# Shaping a Minibinder for Phosphoglycerate Mutase

Our target is a phosphoglycerate mutase from Alphaproteobacteria. The site we're looking at is built mostly from loops and neighboring helices, where aromatic rings and prolines lie among charged side chains, many of them arginines.

Here is the target: MAGASLILVRHGRPLIDPDRPSTTWPLCPEGREAVEALAEKIAAYRPVAVATSPEPKARETAEIIAGRLGLPVGLDPGLHEHKRQSLSFGTEEAFREKIARIFEAPGQPVGGIETADAACERLSAALAQHRSRPLVAVTHGTVLSVYVARLLGLDAHDLWRSLHLPDAFVLDADGSLIERL

And here is our starting minibinder, with 67 residues and three helices: MLTPDQKRLRRVAARLAEHEERGELTPFQQDALFQILDDNGASDKPDEEMLRNLEAILEAAEEAAAQ

The two are predicted to dock like this:
Amino acid sequence: MAGASLILVRHGRPLIDPDRPSTTWPLCPEGREAVEALAEKIAAYRPVAVATSPEPKARETAEIIAGRLGLPVGLDPGLHEHKRQSLSFGTEEAFREKIARIFEAPGQPVGGIETADAACERLSAALAQHRSRPLVAVTHGTVLSVYVARLLGLDAHDLWRSLHLPDAFVLDADGSLIERL
Amino acid sequence: MLTPDQKRLRRVAARLAEHEERGELTPFQQDALFQILDDNGASDKPDEEMLRNLEAILEAAEEAAAQ
Repeated sequence: MAGASLILVRHGRPLIDPDRPSTTWPLCPEGREAVEALAEKIAAYRPVAVATSPEPKARETAEIIAGRLGLPVGLDPGLHEHKRQSLSFGTEEAFREKIARIFEAPGQPVGGIETADAACERLSAALAQHRSRPLVAVTHGTVLSVYVARLLGLDAHDLWRSLHLPDAFVLDADGSLIERL
Repeated sequence: MLTPDQKRLRRVAARLAEHEERGELTPFQQDALFQILDDNGASDKPDEEMLRNLEAILEAAEEAAAQ
């Protein structure tokens, strides 16, 4: 396979439970199946380490991938999602404007405590702590989008809107995209 | 021109917004609503699962309000 260095993964689709905090949701059955299929594609790159955000949906995603590879899972809190307060829904248009502002003003704490710039820096620092390559790192949509978009010269908001659950980006050591799985 | 799924989304979203304005959504329902919309990348291309999840939240909110 090409010289993969980093495989950034967005967790699989969670089981929606409006009676519990979303941070506790596991993967839904369809999400588990999609992650199993993704794990087969990832295996072709022969990664040697798996790290994950500690939330159940991310950890379960990582466990499925690592199980296919015969690897342990490393928990890394630095892989967590962009930190923000819950945004009120309002109208559909108002919701989209609030989300867009996160990407449009990446140096300001729009909708949250953490700026998009700070989230990207945090993700970069966490990834640097994992020296074994190729690395699979399981994280979340917003922080992944800011990181990958900056690396590839893309619009982060457009990238975020295009993401799947799960989704994966295979990058070489120079930060170039080898394949989007 | 809106697709049938986009029209369905606008309808369910408008109803949910009314309940939210009246303080009739629980914090977990609000969190779920946010996560459903966030996870599907944008509301202008809704899929069937997204729409069913939103409608389930709406049904629960309307049922609670009727009691």

Every structure and outcome here is a computational prediction, and none comes from an experiment. In each round we mutate the best design so far, the incumbent, and compare the variant against it.

## Round 1: F34Q

We begin in the binder's second helix with F34Q, and predicted affinity decreases. Phe34 rests against the target's Arg84, Leu87, Phe95 and Ile99, while the glutamine variant has no reliable placement. A polar amide is probably a poor substitute for a ring in this largely hydrophobic patch.

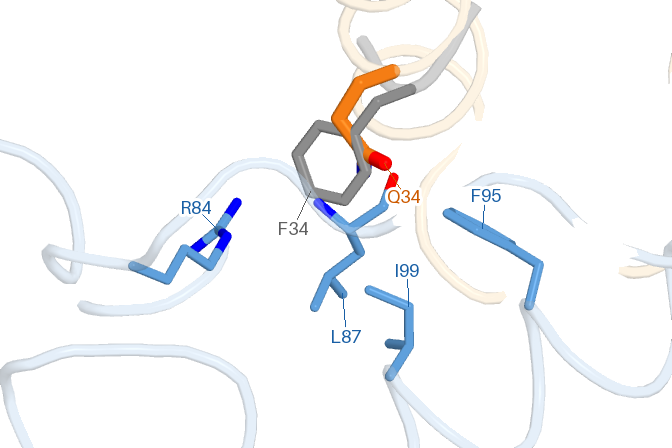
F34Q overlaid on the earlier pose, with the old side chain gray, the new one orange, and target Arg84, Leu87, Phe95 and Ile99 blue. These views use one predicted model apiece and draw its polar contacts as dashes; the text goes by what most predictions agree on, which may be fewer bonds.

## Round 2: E20D

Next, E20D in the first helix is predicted to destabilize the complex. Binder Glu20 lies against target Ser88 and Phe89 and hydrogen bonds to the backbone of Phe89 and Gly90. Aspartate keeps the charge but is one carbon shorter, so reach may be the problem, though the variant's pose is too uncertain to tell.

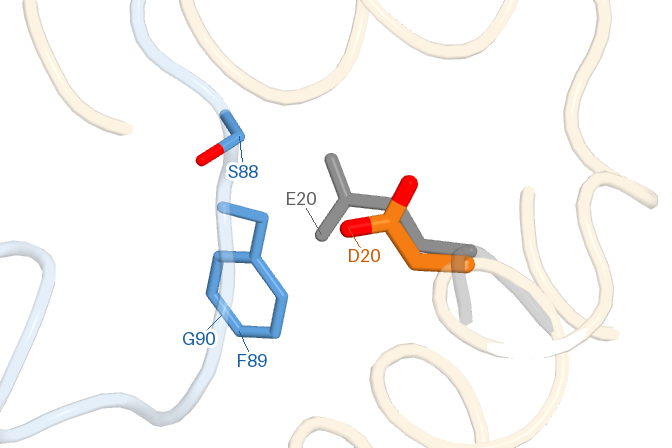
E20D overlaid on the earlier pose, beside target Ser88, Phe89 and Gly90.

## Round 3: D44R

With D44R, in the loop after the second helix, predicted affinity decreases. Binder Asp44 only grazes target Arg96 and Arg161, and the variant gives us no dependable pose. We can infer that a positive charge is unwelcome near those arginines.

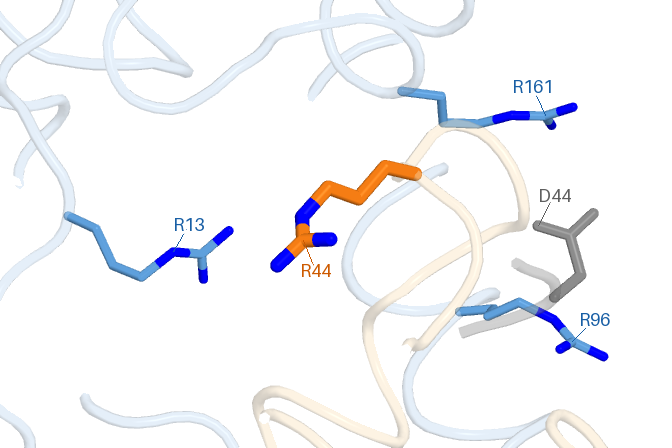
D44R overlaid on the earlier pose, with target Arg13, Arg96 and Arg161.

## Round 4: A32S and D38N

Together, A32S and D38N are predicted to destabilize the complex. In the binder's second helix, Ala32 nestles against target Pro18 and Trp25. Binder Asp38 forms a salt bridge with target Arg84 and a hydrogen bond to Trp160, but sits near the negative Glu81. With no convincing pose and two simultaneous changes, we can't assign blame. The starting design remains our incumbent.

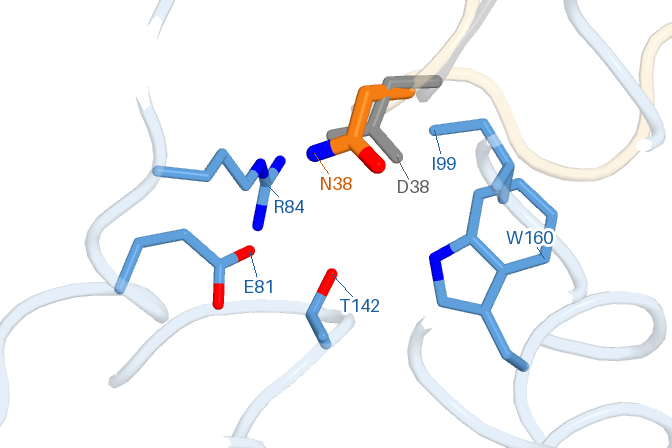
D38N among target Glu81, Arg84, Ile99, Thr142 and Trp160.

## Round 5: D38A and S43Y

Now we pair D38A with S43Y, and predicted affinity increases sharply. Binder Ala38 gives up the aspartate's bonds to target Arg84 and Trp160, escapes the like charge of Glu81, and contacts Phe95. In the binder's loop, Ser43 only brushes target Glu92 and Arg96, whereas Tyr43 leans on Glu92.

Elsewhere, binder Asn40 gains a hydrogen bond to target Arg10, while binder Leu9 and Ala13 lose contacts. Reduced repulsion and a larger packing surface could both help, but we can't separate them. Both mutations go forward in the new incumbent.

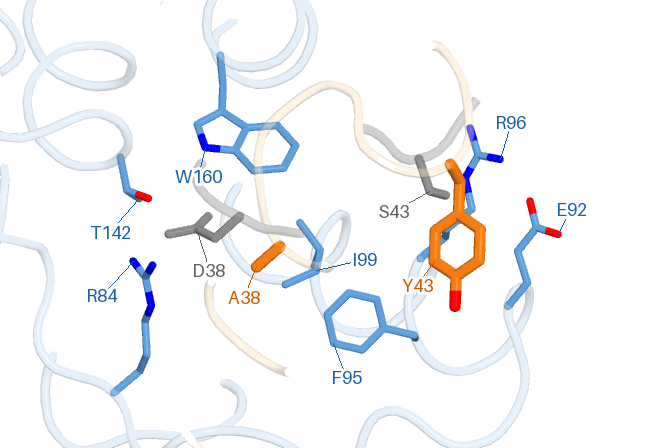
D38A and S43Y, with target residues including Arg84, Glu92, Phe95, Arg96 and Trp160.

## Round 6: E20M and T26W

Combining E20M with T26W is predicted to destabilize the complex severely. Methionine cannot reproduce the hydrogen bonds from binder Glu20 to the target backbone at Phe89 and Gly90. Binder Thr26, in the loop before the second helix, scarcely reaches target Pro18, and tryptophan adds considerable bulk there. Either change could hurt, and no trustworthy pose emerges.

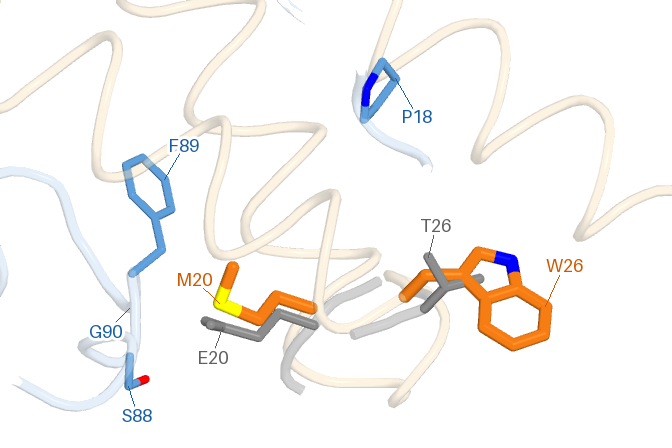
E20M and T26W, with target Pro18, Ser88, Phe89 and Gly90.

## Round 7: R10Y

For R10Y, in the first helix, predicted affinity decreases steeply. The binder's Arg10 forms a salt bridge with target Glu92, despite the nearby positive Arg96. With tyrosine, the binder docks differently, and the ring meets target Pro18, Pro21, Ser22 and Trp25, hydrogen bonding to Ser22. Those new contacts belong to a poorer arrangement, which suggests that the salt bridge helps orient the binder.

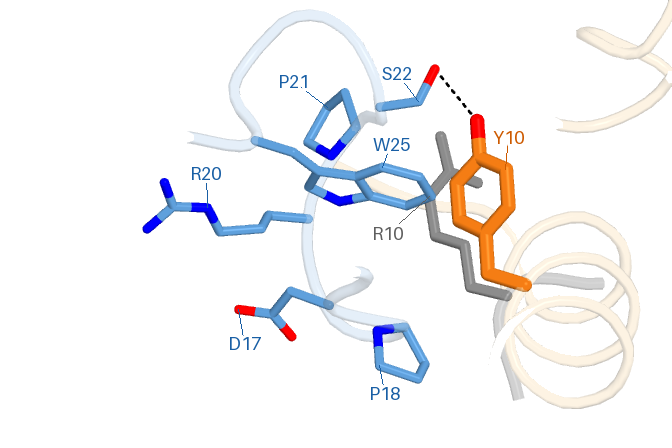
R10Y with the old binder overlaid on the new pose, near target Pro18, Pro21, Ser22 and Trp25.

## Round 8: D31L

D31L, in the second helix, brings a large decrease in predicted affinity. Binder Asp31 hydrogen bonds to target Ser22, through both backbone and side chain, and to Ser86. Leucine's side chain can make none of these bonds, which may be why the variant finds no clear binding position.

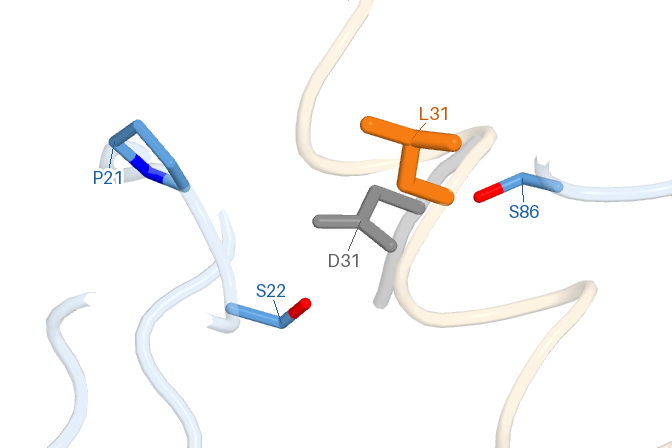
D31L overlaid on the earlier pose, beside target Pro21, Ser22 and Ser86.

## Round 9: E20D and D44T

E20D returns alongside D44T, and the pair is predicted to destabilize the complex greatly. Binder Asp20 still touches target Ser88 and Phe89 and bonds to the Phe89 backbone, but misses Gly90. Binder Asp44, which in this incumbent forms a salt bridge with target Arg96, becomes a threonine with no lasting contact. Both losses plausibly matter, given the earlier single mutations at these positions.

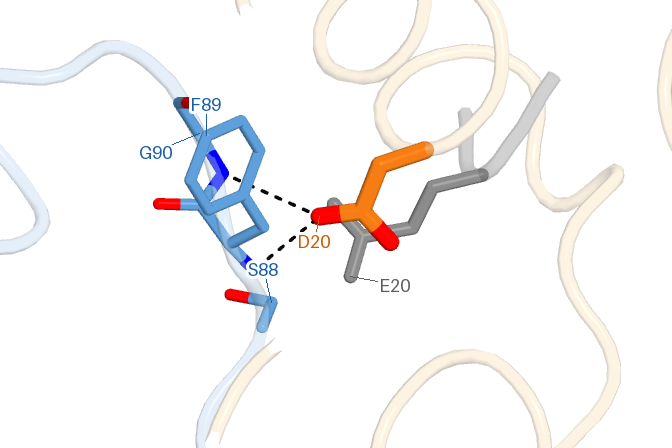
E20D beside target Ser88, Phe89 and Gly90.

## Round 10: F28N and N53Q

When we make F28N and N53Q, predicted affinity decreases. Early in the second helix, binder Asn28 keeps the phenylalanine's contacts with target Asp19, Arg20 and Pro21, and adds a hydrogen bond to the Asp19 backbone. In the third helix, binder Gln53 meets target Ile16 just as asparagine does. With mixed gains and losses elsewhere, the contacts don't explain the decline.

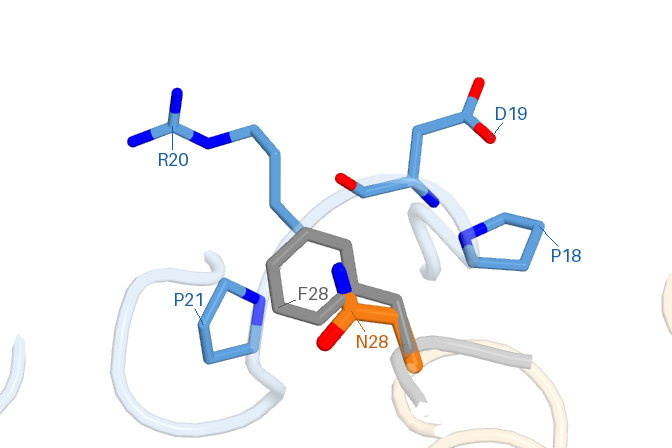
F28N beside target Pro18, Asp19, Arg20 and Pro21.

## Round 11: F28N and Q35E

Pair F28N with Q35E instead, and predicted affinity is essentially unchanged. Binder Asn28 again bonds to the backbone of target Asp19, and binder Glu35, in the second helix, keeps glutamine's contacts with target Ser22 and Trp25. So asparagine is tolerated in this company, although we can't tell whether Q35E compensates for it or N53Q causes the previous decline. The incumbent stays.

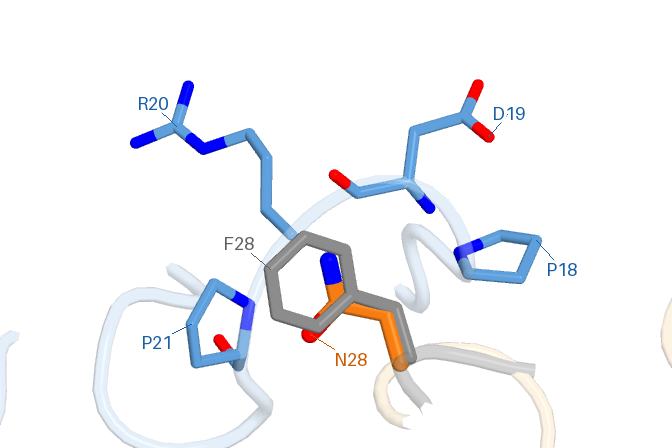
F28N along the target loop from Pro18 to Pro21.

## Round 12: Y43Q

On its own, Y43Q is predicted to destabilize the complex substantially. Binder Tyr43 lies against target Glu92, whereas glutamine contacts target Arg96 and hydrogen bonds to it through the binder's backbone. The broad ring seems to offer something a flexible amide cannot. That supports tyrosine here, without telling us what D38A contributes.

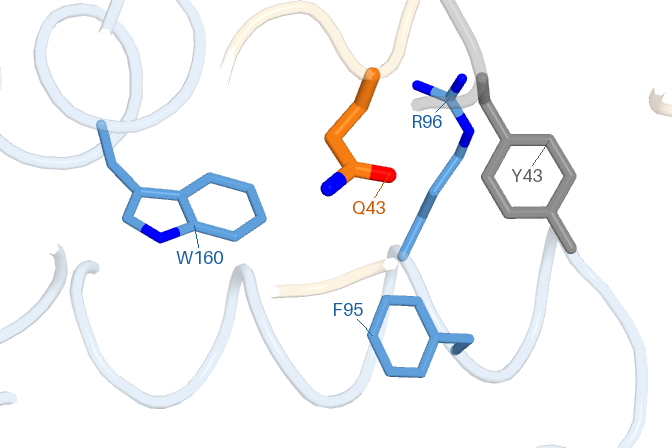
Y43Q with the old binder overlaid on the new pose, near target Phe95, Arg96 and Trp160.

## Round 13: R10N

Back in the first helix, R10N decreases predicted affinity by a wide margin. A short, neutral asparagine cannot replace the salt bridge from binder Arg10 to target Glu92, and the variant's placement is uncertain. Taken with the tyrosine result, this points to a need for a long, positive side chain.

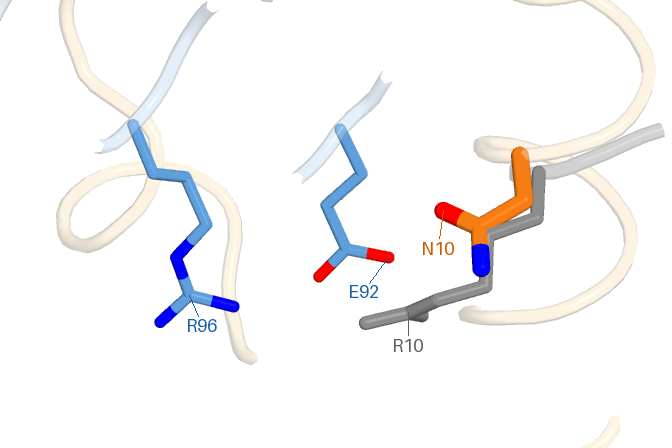
R10N overlaid on the earlier pose, with target Glu92 and Arg96.

## Round 14: F28I

What about F28I? Predicted affinity decreases dramatically. Binder Ile28 touches the same target residues as phenylalanine, Asp19, Arg20 and Pro21, and little changes elsewhere, so the contacts leave this large effect unexplained. Perhaps branching close to the backbone fits poorly where a flat ring or an amide can be accommodated.

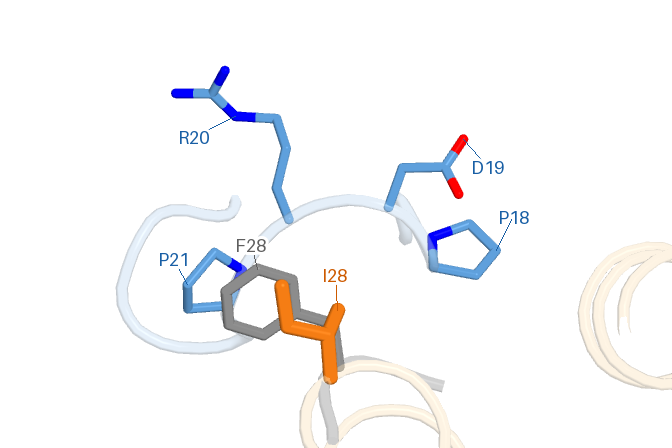
F28I beside target Pro18, Asp19, Arg20 and Pro21.

## Round 15: D31P

The mutation D31P is predicted to destabilize the complex strongly. Like leucine, proline lacks the carboxylate that binder Asp31 presents to target Ser22 and Ser86, and again no credible pose appears. Proline may also distort the second helix, but the missing hydrogen bonds would account for both variants.

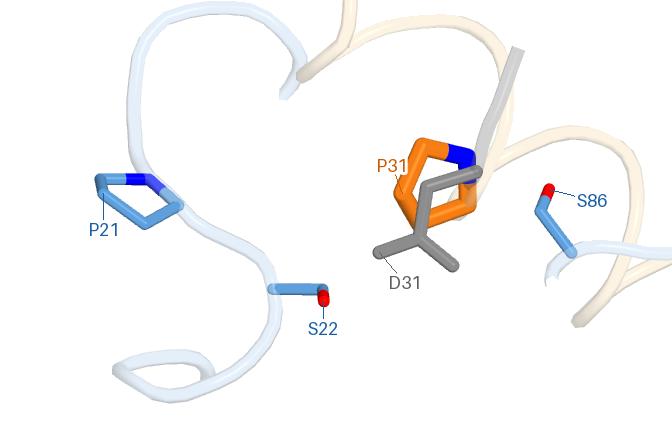
D31P beside target Pro21, Ser22 and Ser86.

## Round 16: L33V

L33V, in the second helix, is predicted to stabilize the complex. Valine keeps leucine's contact with target Phe89, and binder Gln30 and Phe34 now reach that ring too. Binder Asp39 also gains a salt bridge with target Arg10. In exchange, binder Ala17 leaves Phe89, and binder Phe34 leaves target Arg84 and Ser86. The smaller side chain may let its neighbors settle around the ring. We carry Val33 forward in the new incumbent.

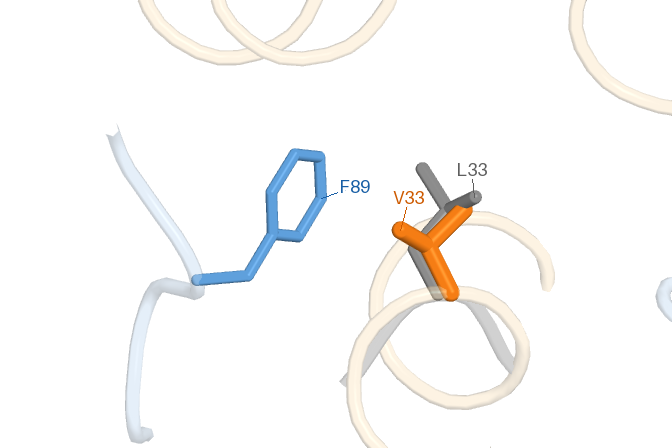
L33V beside target Phe89.

## Round 17: L25W and D47W

With two loop mutations, L25W and D47W, predicted affinity decreases drastically. Binder Leu25 contacts target Phe89, and binder Asp47 forms a salt bridge with target Arg13, but neither tryptophan holds a consistent contact. The binder shifts, and its Tyr43 comes away from target Glu92. Added bulk, lost charge or both could be responsible.

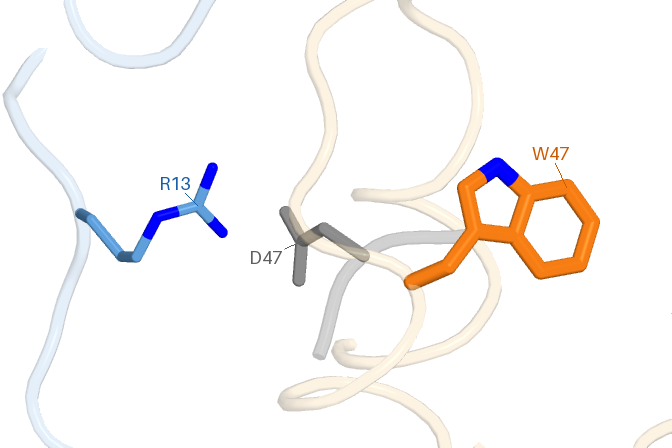
D47W with target Arg13.

## Round 18: A17I and N40L

Making A17I with N40L leaves predicted affinity about level. In the first helix, binder Ile17 keeps alanine's contact with target Gly90 and adds Phe89. The binder's loop residue Asn40 only skims the target, while Leu40 sits against target Pro14, Ile16 and Leu165. However, binder Asp39 trades its salt bridge with target Arg10 for a backbone hydrogen bond and approaches the negative target Glu81. These effects may cancel, and we keep neither mutation.

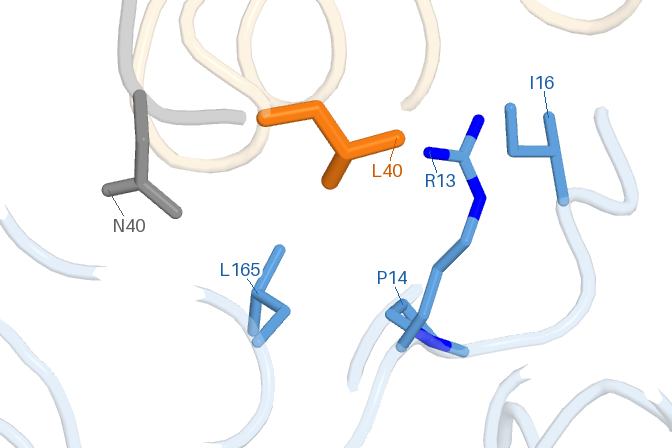
N40L with the old binder overlaid on the new pose, near target Arg13, Pro14, Ile16 and Leu165.

## The design with L33V, D38A and S43Y

Our best design comes from round 16. It carries L33V, D38A and S43Y, and its predicted affinity is far higher than that of the start.

Here is its sequence: MLTPDQKRLRRVAARLAEHEERGELTPFQQDAVFQILADNGAYDKPDEEMLRNLEAILEAAEEAAAQ

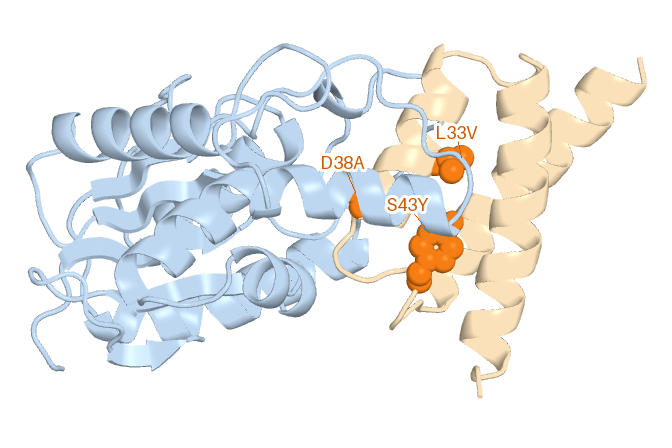
The whole final complex, with the target pale blue, the binder pale orange, and the side chains changed by L33V, D38A and S43Y as orange spheres.

So what does this target want? The predictions favor a hydrophobic center around its Phe89 and Phe95, supplied by an aromatic Phe34, a compact Val33 and Leu37 on the binder, with Leu16 and Leu25 alongside. They also favor a small, neutral Ala38 paired with an aromatic Tyr43. Along the target stretch from Ile16 to Trp25, binder Phe28, Ala32, Gln35 and Ile36 provide packing. Position 28 tolerates asparagine in one combination, but isoleucine is strongly disfavored.

Around that center, the predictions favor polar groups with suitable reach and charge. Binder Glu20 reaches the target backbone at Phe89 and Gly90, and binder Asp31 bonds to target Ser22. Binder Arg10 pairs with target Glu92, while acidic binder residues face the target's arginines: Asp39 meets Arg10, Asp44 meets Arg96, and Asp47 and Glu49 meet Arg13.

On the binder, then, the predictions argue against shortening Glu20, making position 31 nonpolar, neutralizing Arg10, reversing the charge at 44, putting glutamine at 34 or 43, or placing tryptophans at both 25 and 47. They favor a snug fit that preserves these polar anchors over extra contact for its own sake.